This study concerns the CZB domain-containing protein from Thermonema.

Target sequence: MRNIDFLTAKANHINWRIRLLNYLEGKESLSHEEVLSHTDCRLGKWIYAQGMEKYGQLKDMQQLEEIHKQLHEATAKVVLLKEQGKNAEAGAEYEKMKQLSEKLIQTLEALDKQVEASL

Starting nanobody: QVQLVESGGGLVQPRGSLRLSCAASGFTSDIIYMSWYRQAPGKEREMVSTIFFATGEKNYSDSVKGRFTISRDNAKNTVYLHMNSLKPEDTAVYYCNALTFNSYPWGQGTQVTVSS

Predicted starting complex, target first:
């Protein structure tokens, strides 16, 4: 039976990213409360409820946790910079956020292959 | 969840200094950042300073940059706001706030009064 932990984690992240980018790219301004109320992170819940316990010994799982933290920091900075009227700086941070999301997906894919190969 | 308790507010003379503390308790491992906000009478609440937990990066509003310093004690999950060169316009209720992956808790606030 294929392990679905990382497939589910990836799907949850992509759904979160779609909702987040819709708010950031063209729908409306976001506050901290709007980020929280509209972009609940199911991947984050899984990482700390199950993922680190099951896979925390794996280097790529530790990297996933770190990238996930940095992604949320970058997202929060975009919102804070926009609130301060610092649009150029917010744009730069927005690109960093998108790069972190891509790296997070790559790390999930690497974990999926690594765990599958050890079965 | 995360709960926040502020302390250290009070009355201070202009150009004086004050240190605010915000202690976080509960599931603190999922904190993304902690911030200080303030609200003066008749004004909207505004961000003062933020510290990001993963990188240690700090952010300041322009009105306090160079005068206030945010810092963190990882062992106690406590964030400090070191306020120097205080002005009457810094008079406000100061609120601690945190962002976690799933919540956005606020403290009760602590009054800072800078008398002229």
């Amino acid at each position: 039976m294929r392990n679905i932990d990382f497939l589910t984690a990836k799907a949850n992240h992509i759904n979160w990213r779609i909702r987040l980018l819709n708010y950031l790219e063209g729908k409306e301004s976001l506050s901290h409360e709007e980020v929280l109320s509209h972009t609940d992170c199911r991947l984050g819940k899984w990482i700390y409820a199950q993922g680190m316990e099951k896979y925390g010994q794996l280097k790529d799982m530790q990297q996933l946790e770190e990238i996930h933290k940095q992604l949320h920091e970058a997202t929060a900075k975009v919102v804070l910079l926009k609130e301060q009227g610092k649009n150029a700086e917010a744009g730069a941070e927005y690109e960093k956020m998108k790069q972190l999301s891509e790296k997070l997906i790559q790390t999930l894919e690497a974990l999926d292959k690594q765990v599958e190969a050890s079965l | 969840q995360v709960q926040l308790v502020e302390s250290g507010g009070g009355l201070v003379q202009p150009r004086g200094s004050l240190r605010l503390s915000c202690a976080a308790s509960g599931f603190t491992s999922d904190i993304i950042y902690m911030s200080w906000y303030r609200q003066a009478p008749g004004k909207e609440r505004e961000m003062v300073s933020t510290i990001f937990f993963a990188t240690g990066e700090k952010n300041y509003s322009d009105s306090v940059k160079g005068r206030f310093t945010i810092s963190r004690d990882n062992a106690k999950n406590t964030v400090y706001l070191h306020m120097n060169s205080l002005k009457p316009e810094d008079t406000a209720v100061y609120y601690c706030n945190a962002l976690t992956f799933n919540s956005y808790p606020w403290g009760q606030g602590t009054q800072v009064t800078v008398s002229s």

All structures and outcomes below are computed, the effects being judged from modelled interfaces and not measured in any experiment.

### Leu99 to isoleucine

The starting design serves as the current lead until a mutant scores above it. The first substitution, L99I, lies in CDR3 (binder residues are numbered sequentially along the chain). Leu99 makes only marginal contact with target Ala76. The mutant scores far below the current lead and is set aside. The model does not settle on a reliable arrangement for Ile99, so its contacts cannot be described. Isoleucine is as greasy as leucine and about as large, which suggests that the branching of the side chain matters here.

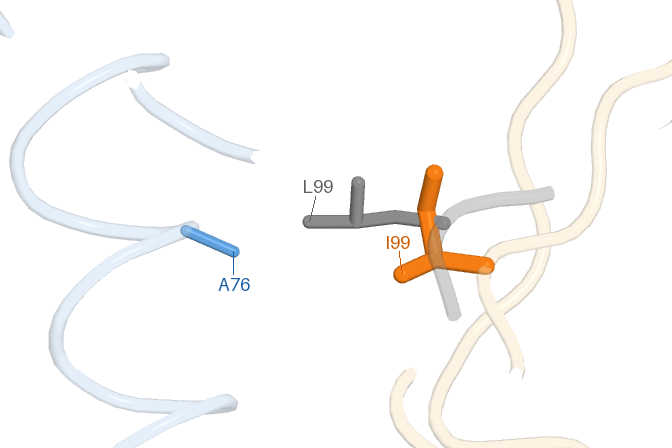
Close-up of L99I, with the old side chain in gray, the new one in orange and target Ala76 in blue. Here and below, any dashes link polar atoms that lie close in one sampled model; the text goes by what most predictions agree on, which may be fewer bonds.

### Leu99 to tyrosine

The same position now receives an aromatic ring through L99Y, replacing the leucine that lightly contacts target Ala76. This mutant is predicted to destabilize the complex, plainly but less severely than L99I, and Leu99 is retained. Again no dependable position emerges for the new residue. Tyrosine is larger and carries a hydroxyl group, so a poor fit in size or polarity is a plausible explanation.

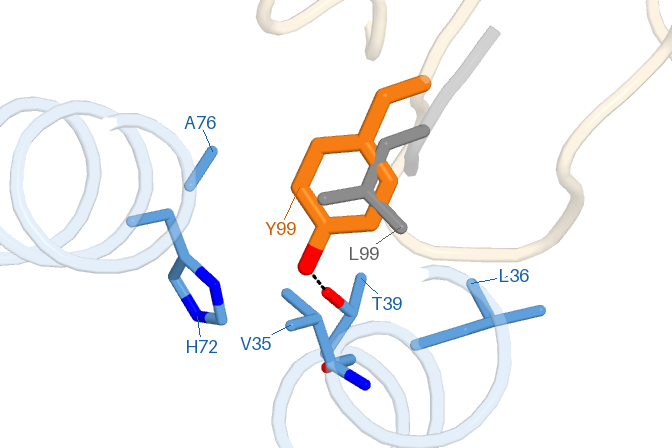
Close-up of L99Y with target residues Val35, Leu36, Thr39, His72 and Ala76.

### Ala54 to leucine

In CDR2, Ala54 rests against target Glu73 and forms a hydrogen bond to it through its own backbone. The substitution A54L enlarges a very small side chain. The mutant scores above the current lead and replaces it. Leu54 keeps the backbone hydrogen bond and now lies against target Lys69 and Gln70. The larger hydrophobic surface probably contributes, by covering the carbon-rich parts of these two residues. Nearby, Phe52 also gains contact with target Ala76.

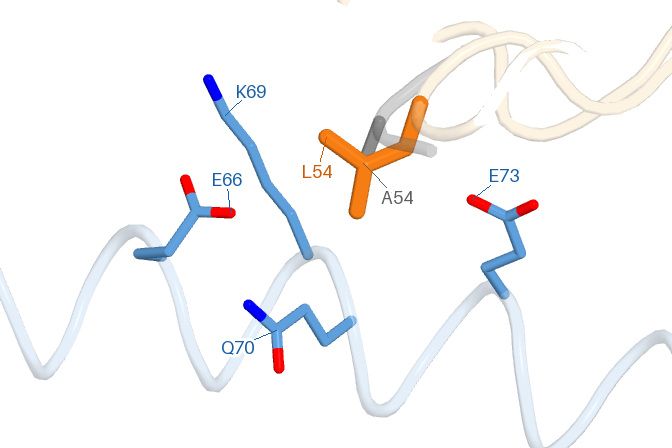
Close-up of A54L with target residues Glu66, Lys69, Gln70 and Glu73.

### Phe52 to glycine

Phe52, also in CDR2, is in contact with target Glu73, Ala76, Lys77 and Leu80. F52G removes its side chain altogether. The mutant falls far below the current lead, and Phe52 stays. No trustworthy placement is obtained for Gly52. Since glycine has no side chain to offer, the loss of the ring's contacts is the likely cause.

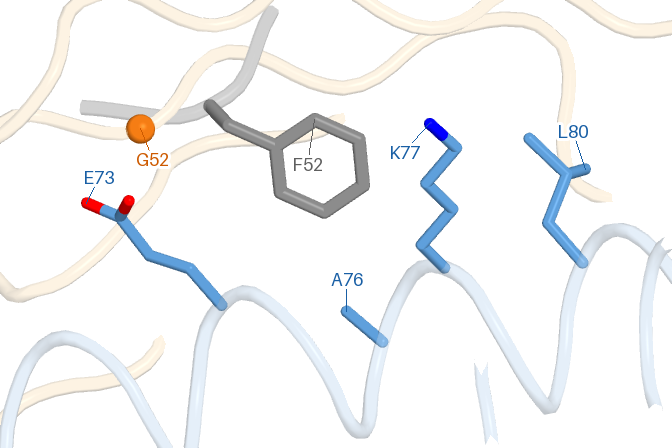
Close-up of F52G with target residues Glu73, Ala76, Lys77 and Leu80.

### Phe52 to tryptophan

F52W keeps an aromatic side chain but makes it larger, at a position where the phenylalanine meets target Glu73, Ala76, Lys77 and Leu80. A large predicted destabilization follows, and the substitution is not carried forward. Trp52 reaches the same four target residues, yet the backbone hydrogen bonds from Leu54 and Thr55 to target Glu73 disappear. The bulkier ring system may disturb the neighboring loop.

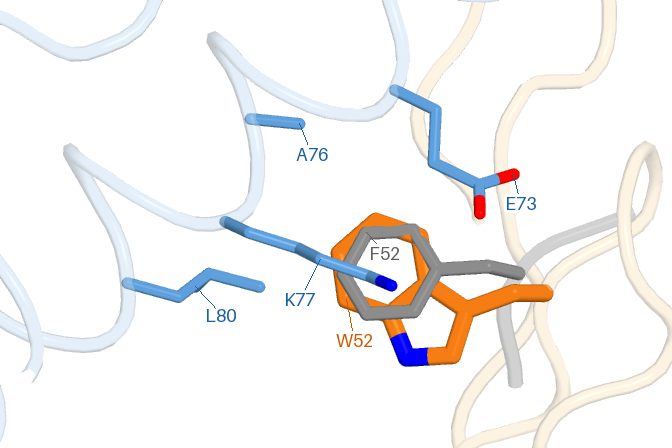
Close-up of F52W with target residues Glu73, Ala76, Lys77 and Leu80.

### Phe52 to isoleucine

With F52I, a branched aliphatic side chain takes the place of the ring that covers target Glu73, Ala76, Lys77 and Leu80. The mutant scores far below the current lead, which is unchanged. The model gives no firm location for Ile52. Isoleucine remains hydrophobic but is smaller and not aromatic, so hydrophobicity alone appears insufficient.

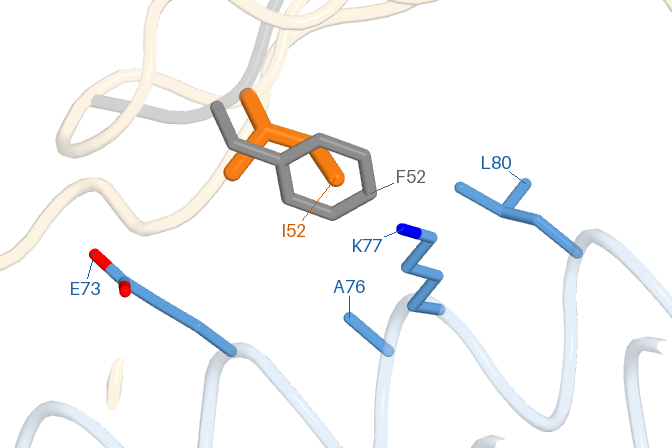
Close-up of F52I with target residues Glu73, Ala76, Lys77 and Leu80.

### Phe52 to asparagine

F52N exchanges the phenylalanine, with its contacts to target Glu73, Ala76, Lys77 and Leu80, for a small polar residue. Once more the complex is predicted to be strongly destabilized, and Phe52 is kept. The position of Asn52 is too uncertain to interpret. A small amide side chain probably cannot replace the hydrophobic cover of the ring, particularly beside Ala76 and Leu80.

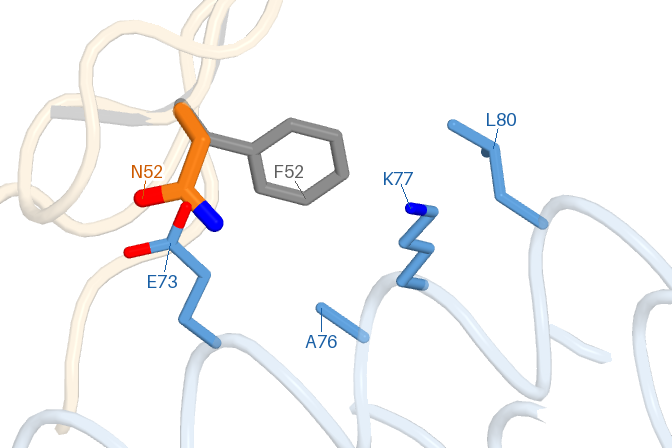
Close-up of F52N, with the mutant laid onto the pose of the earlier design, and target residues Glu73, Ala76, Lys77 and Leu80.

### Phe52 to leucine

The substitution F52L retains a fairly large hydrophobic side chain where Phe52 touches target Glu73, Ala76, Lys77 and Leu80. Even so, the mutant scores far below the current lead and is rejected. Leu52 still meets Glu73 and Lys77, but its contacts with Ala76 and Leu80 are gone. The smaller, non-aromatic side chain likely covers too little of the target's hydrophobic surface.

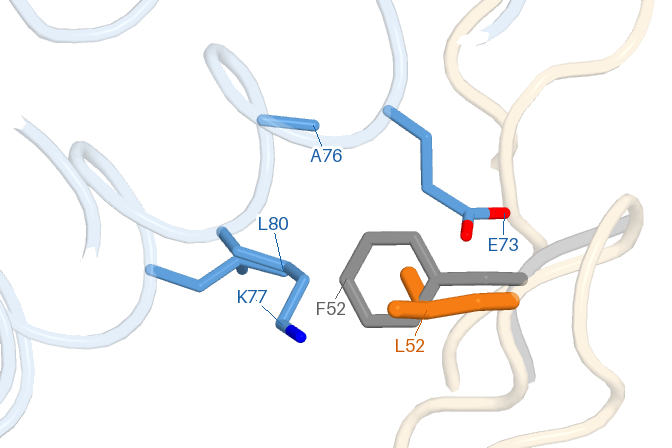
Close-up of F52L with target residues Glu73, Ala76, Lys77 and Leu80.

### Asn102 to aspartate

Asn102 lies in CDR3 and has no consistent target contact in the current lead. N102D introduces a negative charge at nearly the same size. The mutant scores level with the current lead, which remains in place. Asp102 sits against target Lys45, a residue of opposite charge, while the backbone hydrogen bond from Phe101 to target Thr39 is lost. Any benefit from the added charge is evidently not enough to shift the prediction.

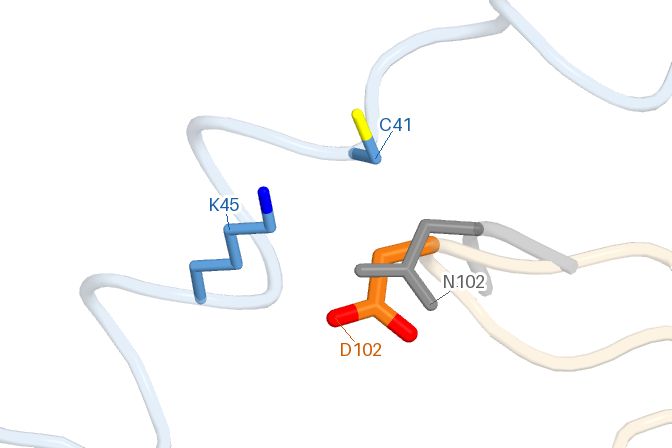
Close-up of N102D with target residues Cys41 and Lys45.

### Glu57 to arginine

Glu57 in CDR2 contacts target Lys77 and forms a salt bridge with it. E57R reverses the charge. The mutant is predicted to destabilize the complex severely, so Glu57 is retained. Arg57 has no confidently modelled position, but the probable reason is simple: two positive charges repel where a matched pair stood before.

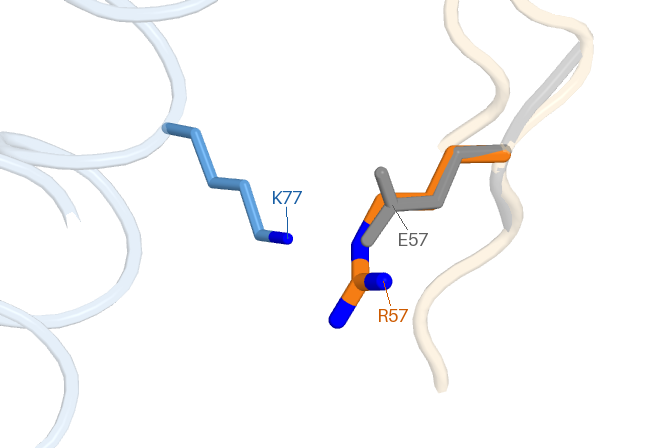
Close-up of E57R, with the mutant laid onto the pose of the earlier design, and target residue Lys77.

### Phe101 to leucine

Phe101, in CDR3, contacts target Tyr48, His68 and His72, and its backbone is hydrogen-bonded to target Thr39. F101L replaces the ring with a smaller aliphatic group. There is no meaningful change in score, and the current lead stands. Leu101 touches only His72. The contacts do not explain why so much can be lost at no predicted cost.

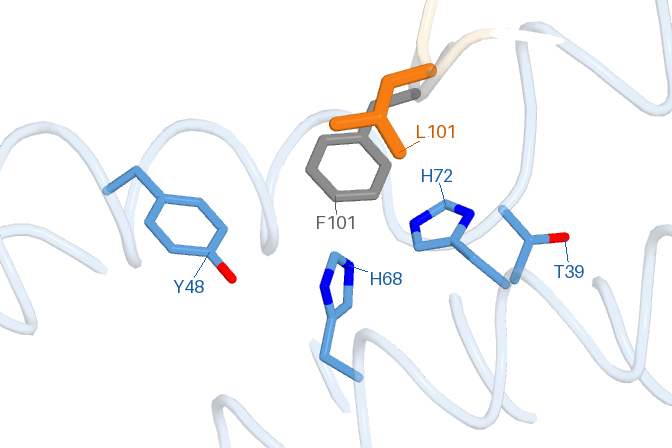
Close-up of F101L with target residues Thr39, Tyr48, His68 and His72.

### Glu57 to methionine

E57M returns to the residue that forms the salt bridge with target Lys77, this time removing the charge without reversing it. The mutant scores below the current lead, though the drop is smaller than for E57R, and it is not adopted. Met57 still lies against Lys77, so contact persists while the salt bridge does not. The ranking of the two substitutions is consistent with a role for negative charge.

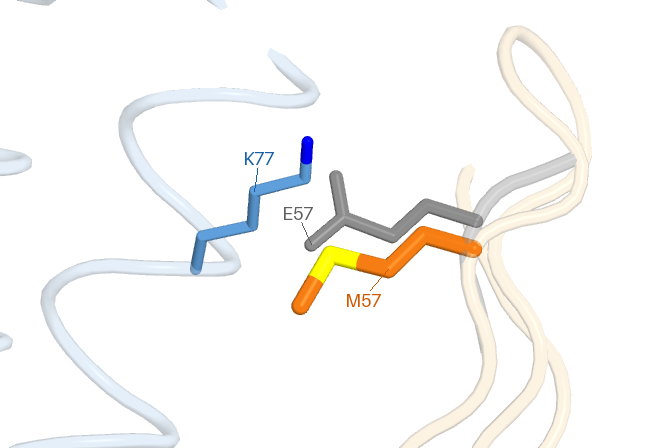
Close-up of E57M with target residue Lys77.

### Ile32 to valine

Ile32 in CDR1 contacts target His72 and Glu73. I32V shortens this side chain slightly while keeping it hydrophobic and branched. The mutant scores above the current lead and takes its place, alongside the retained Leu54. Val32 touches the same two target residues, and the contact between Glu57 and target Lys77 weakens elsewhere. A slightly smaller side chain may simply fit better, but the listed contacts do not account for the gain.

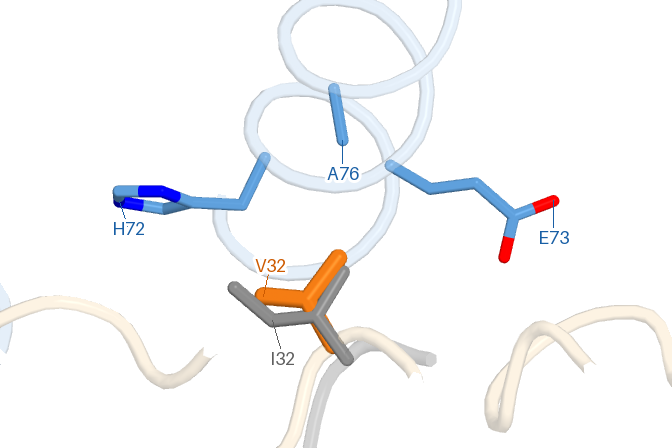
Close-up of I32V with target residues His72, Glu73 and Ala76.

### Phe101 to valine

F101V tests a still smaller side chain in place of the phenylalanine, which here meets target Tyr48, His68 and His72. It scores far below the current lead and is discarded. Val101 keeps Tyr48 and His68 but loses His72, the one contact that Leu101 had preserved. Valine may be too short to fill this site, although the leucine was tested before I32V entered the lead.

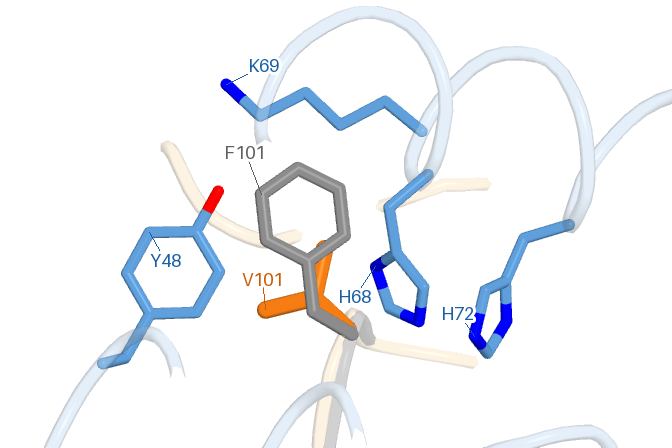
Close-up of F101V, with the old binder laid onto the new pose, and target residues Tyr48, His68, Lys69 and His72.

### Asn102 to serine

In the current lead, the side chain of Asn102 is hydrogen-bonded to the backbone of target Cys41 and also lies against that residue. N102S substitutes a smaller polar group. The score is essentially unaltered, and Asn102 remains. Ser102 has only a faint contact with target Lys45. Apparently the bond to Cys41 adds little to the predicted stability.

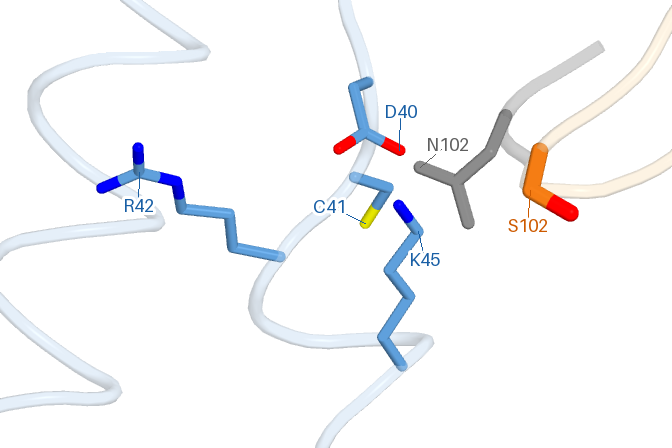
Close-up of N102S with target residues Asp40, Cys41, Arg42 and Lys45.

### Leu54 to tyrosine

Leu54, introduced earlier, covers target Lys69 and Gln70 and keeps its backbone hydrogen bond to target Glu73. L54Y puts a larger aromatic residue there. The mutant is predicted to destabilize the complex, and Leu54 is kept. Tyr54 preserves all these interactions and even adds side-chain contact with Glu73. The contacts therefore do not explain the decline; excess size is one possibility.

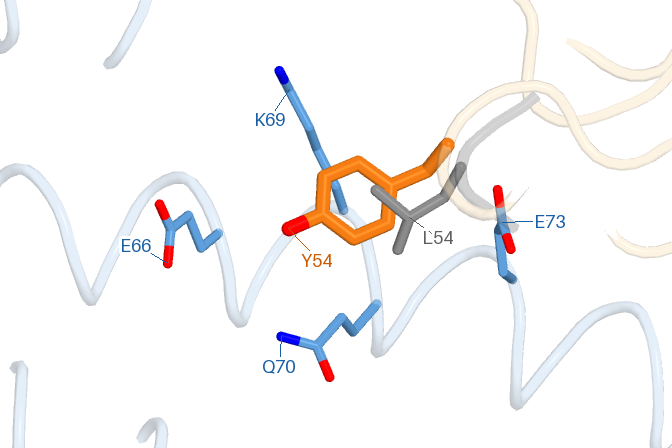
Close-up of L54Y with target residues Glu66, Lys69, Gln70 and Glu73.

### Tyr33 to glutamine

Tyr33 in CDR1 touches target Ala76. Y33Q replaces its ring with a smaller, polar amide side chain. The mutant scores far above the current lead and supersedes it. Gln33 forms a hydrogen bond with target His32, a polar pairing that probably contributes. Other contacts appear as well: Ser29 with target Tyr48, Leu99 with His32, and Phe101 with Gly44.

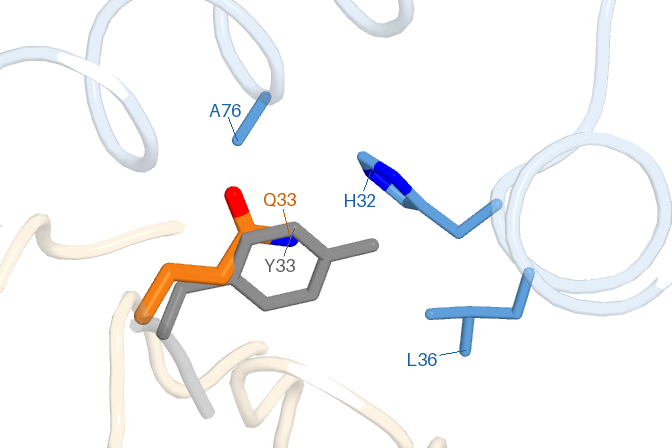
Close-up of Y33Q with target residues His32, Leu36 and Ala76.

### The final design

The best design overall is this last mutant, which combines A54L, I32V and Y33Q and scores far above the starting nanobody.

Final nanobody: QVQLVESGGGLVQPRGSLRLSCAASGFTSDIVQMSWYRQAPGKEREMVSTIFFLTGEKNYSDSVKGRFTISRDNAKNTVYLHMNSLKPEDTAVYYCNALTFNSYPWGQGTQVTVSS

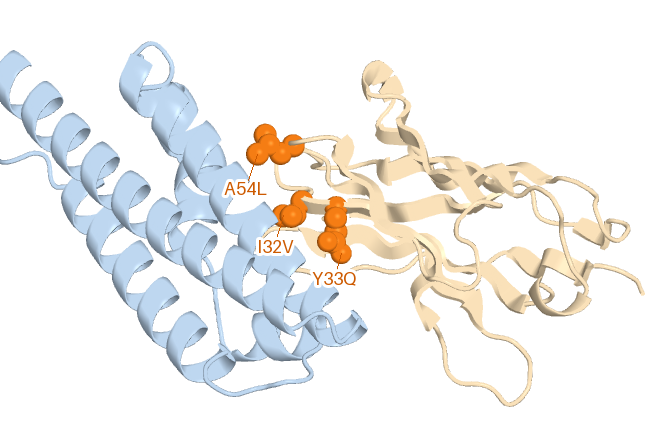
The whole final complex, with the target in pale blue, the binder in pale orange and the side chains that differ from the start as orange spheres.

### What this target favors in a binder

The predictions favor a phenylalanine at position 52, set against target Glu73, Ala76, Lys77 and Leu80. Smaller, polar and aliphatic replacements all fail badly, and so does the larger tryptophan. Beside it, position 54 favors a mid-sized hydrophobic residue: leucine scores above both alanine and tyrosine. Position 57 calls for a negative charge facing target Lys77, and a positive one is best avoided.

In CDR1, valine is preferred to isoleucine at position 32, and glutamine is strongly preferred to tyrosine at position 33, near target His32. In CDR3, Leu99 tolerates neither isoleucine nor tyrosine. Position 101 accepts phenylalanine or leucine but apparently not valine, with the caution that the two replacements were tested in different leads. Position 102 is permissive, since asparagine, aspartate and serine score alike.

More contact is not a reliable guide: Trp52 and Tyr54 keep or extend their side-chain contacts and still score lower. For this target, the predictions reward side chains of suitable size and charge over simply larger ones.